The target was protein EGO2 from Saccharomyces cerevisiae: MEAEKQSDIKGTIAFDTHGNVIESTGVGSQRIEDIGDLSKVTLDAEGFAQVQGDSLLVHLYKRNDITLAVYTSAQ

The starting binder was a nanobody (VHH), numbered sequentially along its chain: EVQLVESGGGLVQPGGSLRLSCAASGFIFSFFDMSWVRQAPGKGLEWVAVISWDGGRTDYVDSVKGRFTISRDNAKKSLYLQMNSLRAEDTAVYYCARTVFFPGGGATLFILVRGQGTLVTVSS

Predicted structure:
Amino acid sequence: MEAEKQSDIKGTIAFDTHGNVIESTGVGSQRIEDIGDLSKVTLDAEGFAQVQGDSLLVHLYKRNDITLAVYTSAQ
Amino acid sequence: EVQLVESGGGLVQPGGSLRLSCAASGFIFSFFDMSWVRQAPGKGLEWVAVISWDGGRTDYVDSVKGRFTISRDNAKKSLYLQMNSLRAEDTAVYYCARTVFFPGGGATLFILVRGQGTLVTVSS
């Protein structure tokens, strides 16, 4: 770990490879429809990506066939 | 609902040791990275240590390296912090946190959930 940064987390979605919601919080519960597009995002070799939305930045992480999306404010 | 309950805090003299525990419930514990964060009186939150979901990787803030050891027991849904060679500046409320670390440009640690905290006071 090189640096610690706290961002304003607006919400989260965790989903499986079939698109089933495992958990959701905050704005993530209002954005379940994003799963279709998020599941198609190309991830790097460690399973990470970022997707810039309108006023939100989505941080993606996939491990063990579960994908976590963390929604933050665009900086 | 996600719950994190810290214990093991207390009053200890400089140079002493404490072991903090965190009991987790309401989520799949072994899926998430876990962290200890602390807040000294009148200060902001400081990340202390992180352990990966499988326990295979750990990292620490420089001020505690060599003195603190983070560990987890996925079968017991528990997170631990062994604190040795304690100093007055380690005085803080310590929080167990469900976290995720995102590498890449300016590496970011997200604190997704934290508990109520346990107080550690290091004083002669």

All structures and binding effects described here were inferred by computation rather than observed.

## Candidate 1

Once V50->M and D59->F in CDR2 and F110->N in CDR3 were made, the binder was predicted to grip the target about as tightly as the starting design. Neither molecule could be placed reliably on EGO2, so contacts could not explain the result. The starting design remained the parent, the best design so far and the basis for the next candidate.

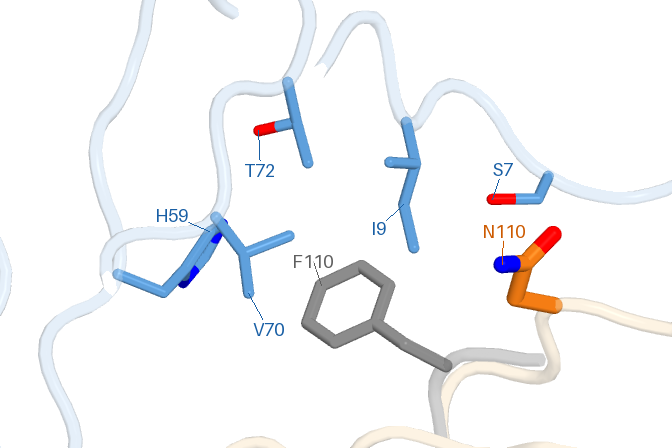
F110->N is shown with the old side chain in gray, the new one in orange, and target residues S7, I9, H59, V70 and T72 in blue. The close-ups each come from a single predicted structure, whose polar contacts are dashed; a bond that most other predictions lack is treated as absent in the text.

## Candidate 2

With A107->N in the sequence, predicted affinity was unchanged. The substitution replaced a methyl group in CDR3 with a larger, polar amide, but the binding geometry stayed uncertain and no partner for the amide could be assigned. It was not carried forward.

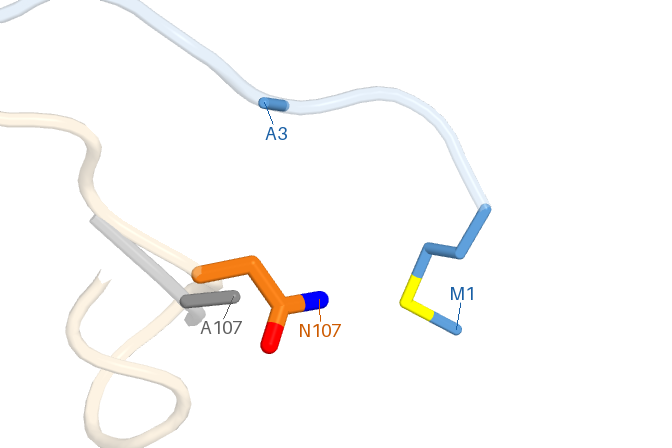
A107->N is shown with target residues M1 and A3.

## Candidate 3

D33->Y in CDR1 was evaluated together with F101->L and F110->L in CDR3, and the result was modelled as a looser binder than the parent. CDR1 lost a negative charge while CDR3 lost two aromatic rings. Without a dependable model of either complex, the decline could not be traced to any one change, and all three were discarded.

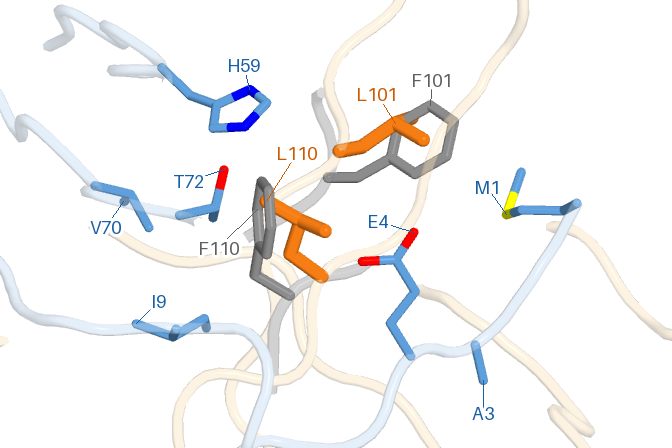
F110->L and F101->L are shown with target residues M1, A3, E4, I9, H59, V70 and T72.

## Candidate 4

In the model, A107->D appeared to leave the binder no better or worse at binding the target. A carboxylate at this CDR3 position thus made as little difference as the amide had. The binder's placement remained unresolved, and the parent was kept.

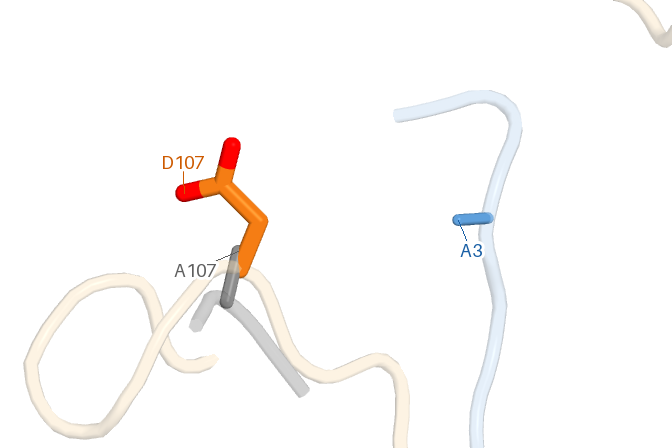
A107->D is shown with target residue A3.

## Candidate 5

Combining W53->H in CDR2 with P103->F and T108->L in CDR3 did not alter predicted binding. These substitutions shrank one aromatic side chain, removed the backbone constraint of a proline and added hydrophobic bulk to CDR3. No reliable contacts were available to distinguish small effects from opposing ones, and the set was not retained.

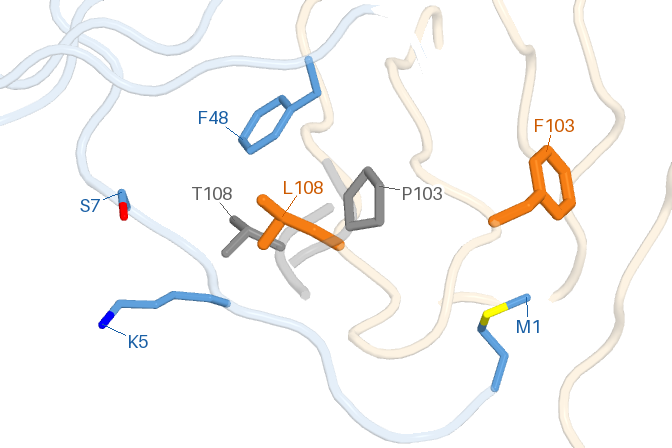
T108->L and P103->F are shown with target residues M1, K5, S7 and F48.

## Candidate 6

R98->N, at the base of CDR3, was computed to be affinity-neutral. The shorter, uncharged asparagine made no consistent contact with the target. Because the parent's orientation was uncertain, what the arginine had been doing there could not be established. The binder kept R98.

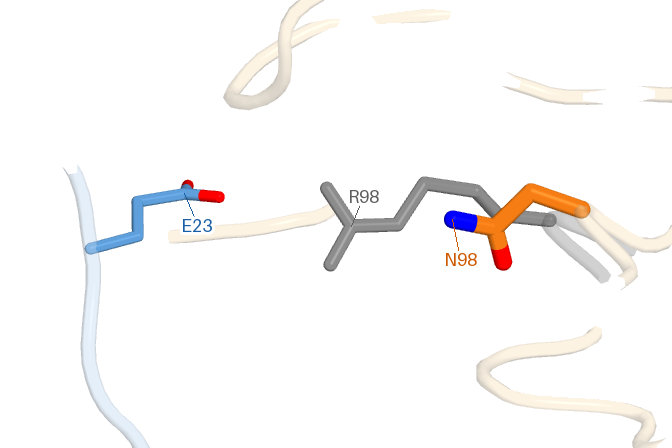
R98->N is shown with target residue E23.

## Candidate 7

Once F102->L, T108->W and F110->H were made in CDR3, the binder was expected to hold the target more loosely than the parent did. Two phenylalanines gave way to an aliphatic chain and a more polar ring, while a small threonine became a bulky tryptophan. Any of these could have been responsible, and the poorly defined complexes did not separate them. The parent stood.

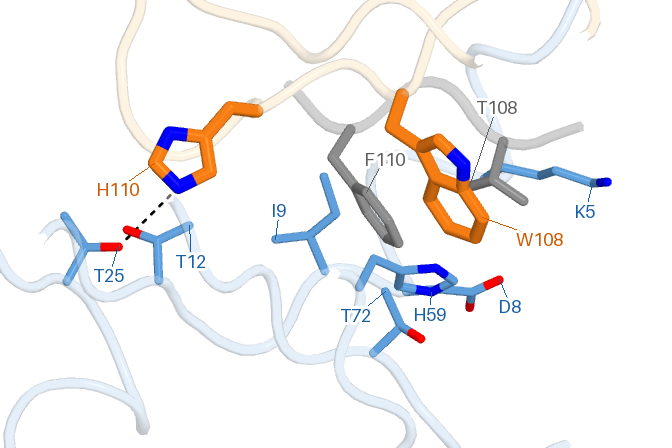
F110->H and T108->W are shown, with the old binder laid onto the new pose, alongside target residues K5, D8, I9, T12, T25, H59 and T72.

## Candidate 8

With F110->V in CDR3, predicted affinity was lower. This was the first change made at position 110 alone, although neither complex was defined well enough to show what had been lost. A short, β-branched side chain may have suited the position poorly. Size alone was a doubtful explanation, since asparagine had been tolerated there in candidate 1, albeit beside two other substitutions. F110 was retained.

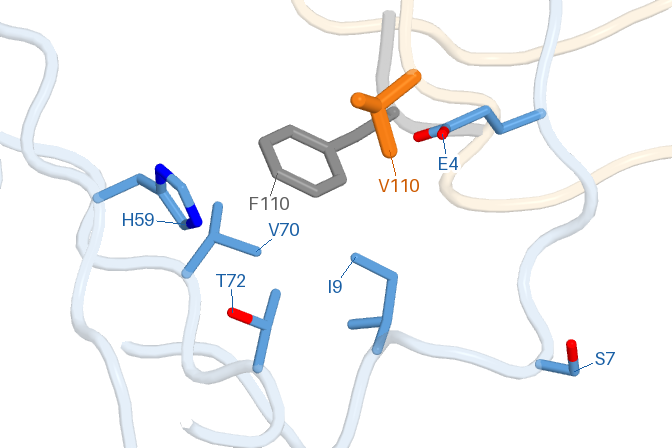
F110->V is shown with target residues E4, S7, I9, H59, V70 and T72.

## Candidate 9

The CDR3 substitutions F102->L, A107->L and I111->P were evaluated together, and the resulting binder was predicted to be as tight as the parent. Its position on the target was again indeterminate, and it was not adopted. F102->L had also been present in candidate 7, so that substitution did not lower predicted binding in every context.

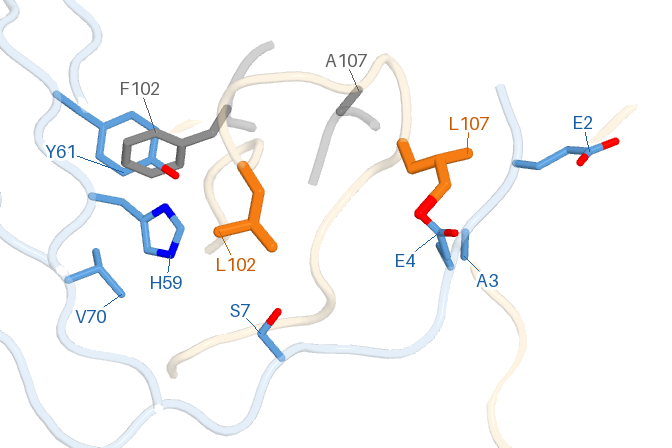
F102->L and A107->L are shown with target residues E2, A3, E4, S7, H59, Y61 and V70.

## Candidate 10

As modelled, V100->I left the binder neither better nor worse at engaging EGO2. This conservative CDR3 change added one carbon while preserving a hydrophobic, β-branched side chain. No trustworthy contacts emerged for either residue, and V100 stayed.

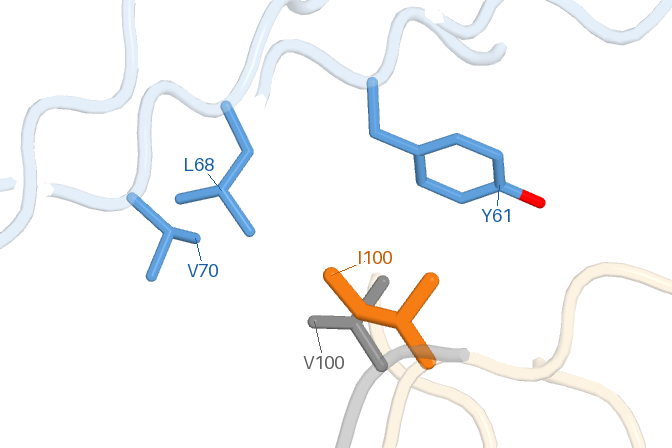
V100->I is shown with target residues Y61, L68 and V70.

## Candidate 11

In this binder, T108->Q did not alter computed binding. Glutamine offered CDR3 a longer, more flexible hydrogen-bonding side chain, but the complex was too uncertain to show whether it reached the target. The parent was unchanged.

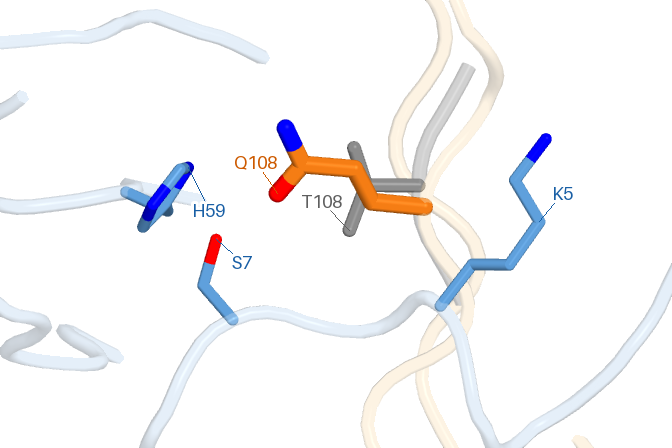
T108->Q is shown with target residues K5, S7 and H59.

## Candidate 12

D59->H, in the binder's CDR2, was predicted to be affinity-neutral. As in candidate 1, an aromatic ring replaced the negative charge at this position without yielding a well-defined complex. The substitution was set aside.

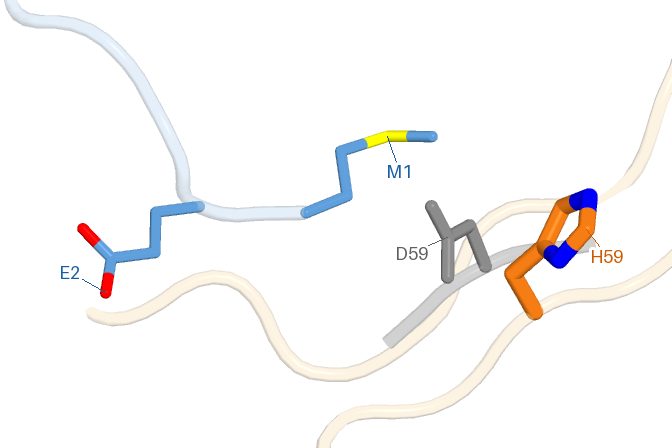
The binder's D59->H is shown with target residues M1 and E2.

## Candidate 13

Once F27->N was made in CDR1, the binder was predicted to grip the target more tightly than the parent did. Whereas the parent had no reliable placement, this candidate could be positioned on EGO2, with N27 only grazing target E23.

So marginal a contact did not account for the gain. Replacing a large hydrophobic ring with a small polar amide may have acted indirectly, perhaps by changing how CDR1 presented its other residues. This candidate became the parent.

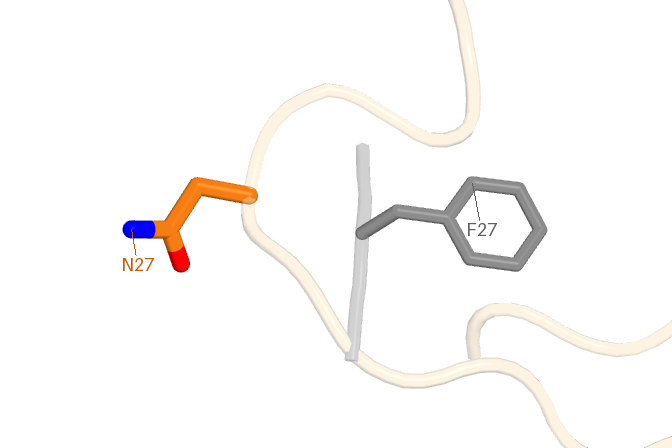
F27->N is shown, with no target residue close enough to be drawn.

## Candidate 14

With F110->M in CDR3 of the new parent, predicted affinity was unchanged. F110 had rested against target S7, I9, H59, V70 and T72, and methionine kept S7, I9 and H59 but no longer reached V70 or T72. Elsewhere, binder W47 gained contact with target E4 and binder V61 with target M1, while binder F101 lost target M1 and binder F102 lost target L60.

The long, flexible methionine apparently stood in for part of the ring, and the gains and losses may have balanced. The parent kept F110.

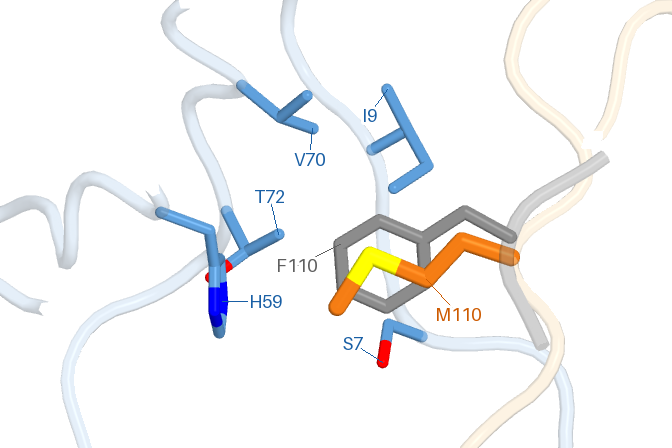
F110->M is shown with target residues S7, I9, H59, V70 and T72.

## Candidate 15

G104->L in CDR3 was evaluated next, and the result was modelled as a tighter binder than the parent. The glycine had made no lasting contact, whereas leucine lay against target F48, A49 and Q50. Nearby, binder F102 gained contact with target Q50 and lost it with Y61 and V70.

The likely source of the gain was that leucine covered a largely nonpolar stretch of target strand that glycine, lacking a side chain, had left unused. G104->L was carried forward with F27->N.

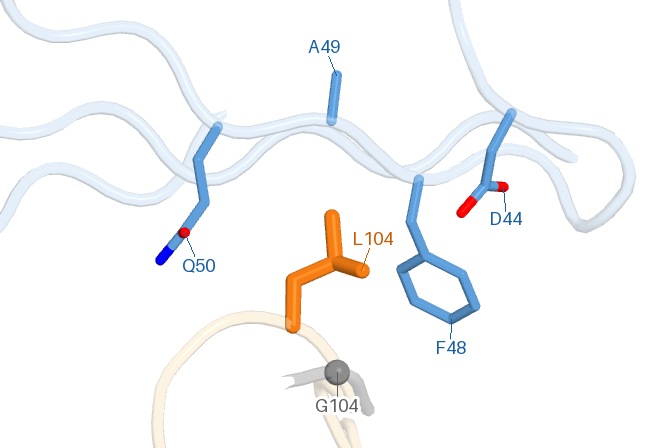
G104->L is shown with target residues D44, F48, A49 and Q50.

## Candidate 16

Together, F31->W in CDR1, S52->N in CDR2 and A107->N in CDR3 boosted predicted binding. F31 had packed against target Y61, R63, I66 and L68, with a hydrogen bond from its backbone to R63. W31 preserved all of these and added a hydrogen bond to the backbone of R63, an interaction open to an indole NH but not to a phenyl ring. Binder positions 52 and 107 had no persistent target contact before or after, while binder F102 regained target Y61 and released Q50.

The new bond offered a plausible explanation, and A107->N alone had been neutral in the starting design. Nevertheless, neither F31->W nor S52->N was tested separately, so the gain could be assigned only to the set. All three entered the parent.

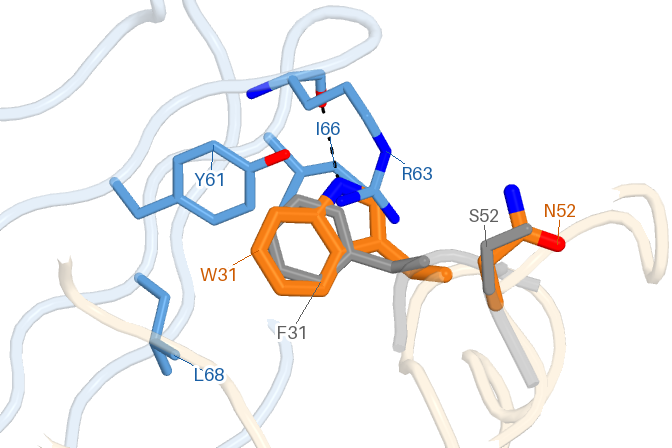
F31->W and S52->N are shown with target residues Y61, R63, I66 and L68.

## Candidate 17

In the model, I28->R in CDR1, with F102->M and L104->I in CDR3, appeared to leave the binder far worse at binding the target. In the parent, I28 had contacted target I22 and E23, F102 had lain against target F48, H59, L60 and Y61, and L104 had covered target F48, A49 and Q50. After the substitutions, the binder could no longer be placed with confidence.

Three hydrophobic contact residues had changed at once, by gaining a charge, losing a ring and moving a branch point, respectively. Disrupted packing was a reasonable inference, although the share of each substitution was unknown. The parent was kept.

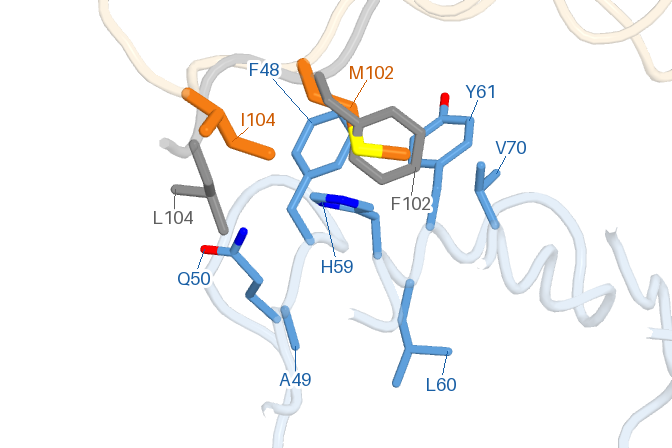
F102->M and L104->I are shown with target residues F48, A49, Q50, H59, L60, Y61 and V70.

## Candidate 18

F101->L in CDR3 was computed to be affinity-neutral. Phenylalanine and leucine alike only brushed target F48, which suggested that the ring contributed little in this parent. The same substitution had been part of candidate 3, whose predicted loss may therefore have arisen from its other changes or its different background. It was not adopted.

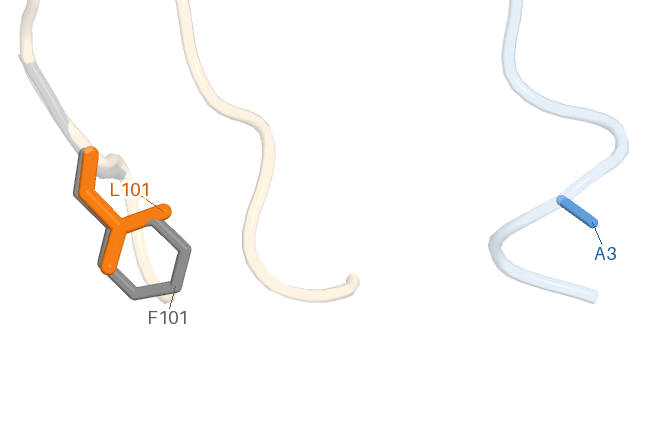
F101->L is shown with target residue A3.

## The resulting design

The best design was candidate 16, which carried F27->N, F31->W, S52->N, G104->L and A107->N: EVQLVESGGGLVQPGGSLRLSCAASGNIFSWFDMSWVRQAPGKGLEWVAVINWDGGRTDYVDSVKGRFTISRDNAKKSLYLQMNSLRAEDTAVYYCARTVFFPLGGNTLFILVRGQGTLVTVSS

It was predicted to bind far better than the starting design, although its interface was modelled with only moderate confidence.

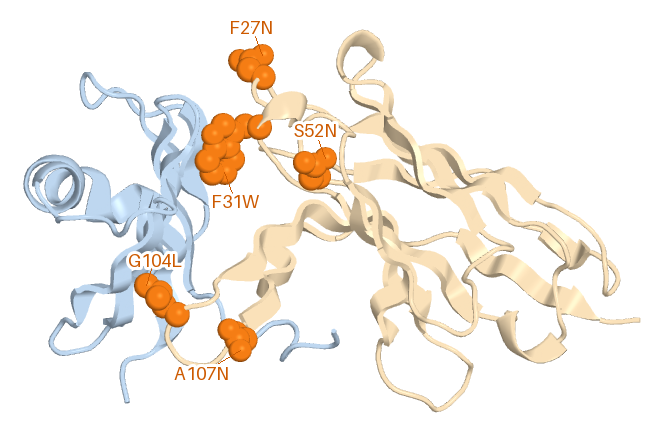
The whole final complex is shown with the target in pale blue, the binder in pale orange, and the side chains that differ from the start as orange spheres.

The predictions favored a binder that covered the strands of EGO2 with hydrophobic side chains from CDR1 and CDR3. In CDR1, this meant aliphatic I28 against target I22 and E23, aromatic F32 against target L68, and a large ring at position 31 against target Y61, R63, I66 and L68, where tryptophan could also donate a hydrogen bond. At the peripheral position 27, a small polar asparagine was preferred to phenylalanine.

In CDR3, the favored arrangement gathered aromatic F102, P103 and a leucine at 104 around target F48, with V100 on target Y61 and L112 on target V70. Position 110 faced target I9, H59, V70 and T72 and was served by phenylalanine, with methionine an equal alternative. Polar support came from a salt bridge between binder R98 and target E23, untested in this background, and a main-chain hydrogen bond between binder L109 and target E4. Outside these loops, binder W47 and W53 packed against target M1 and R63, respectively.

Substitutions tried at binder positions 59, 100, 101, 107 and 108 offered no predicted benefit on their own. The predictions argued against valine at 110, against the combinations in candidates 3 and 7 that placed leucine or histidine there, and most strongly against replacing I28, F102 and L104 together with arginine, methionine and isoleucine.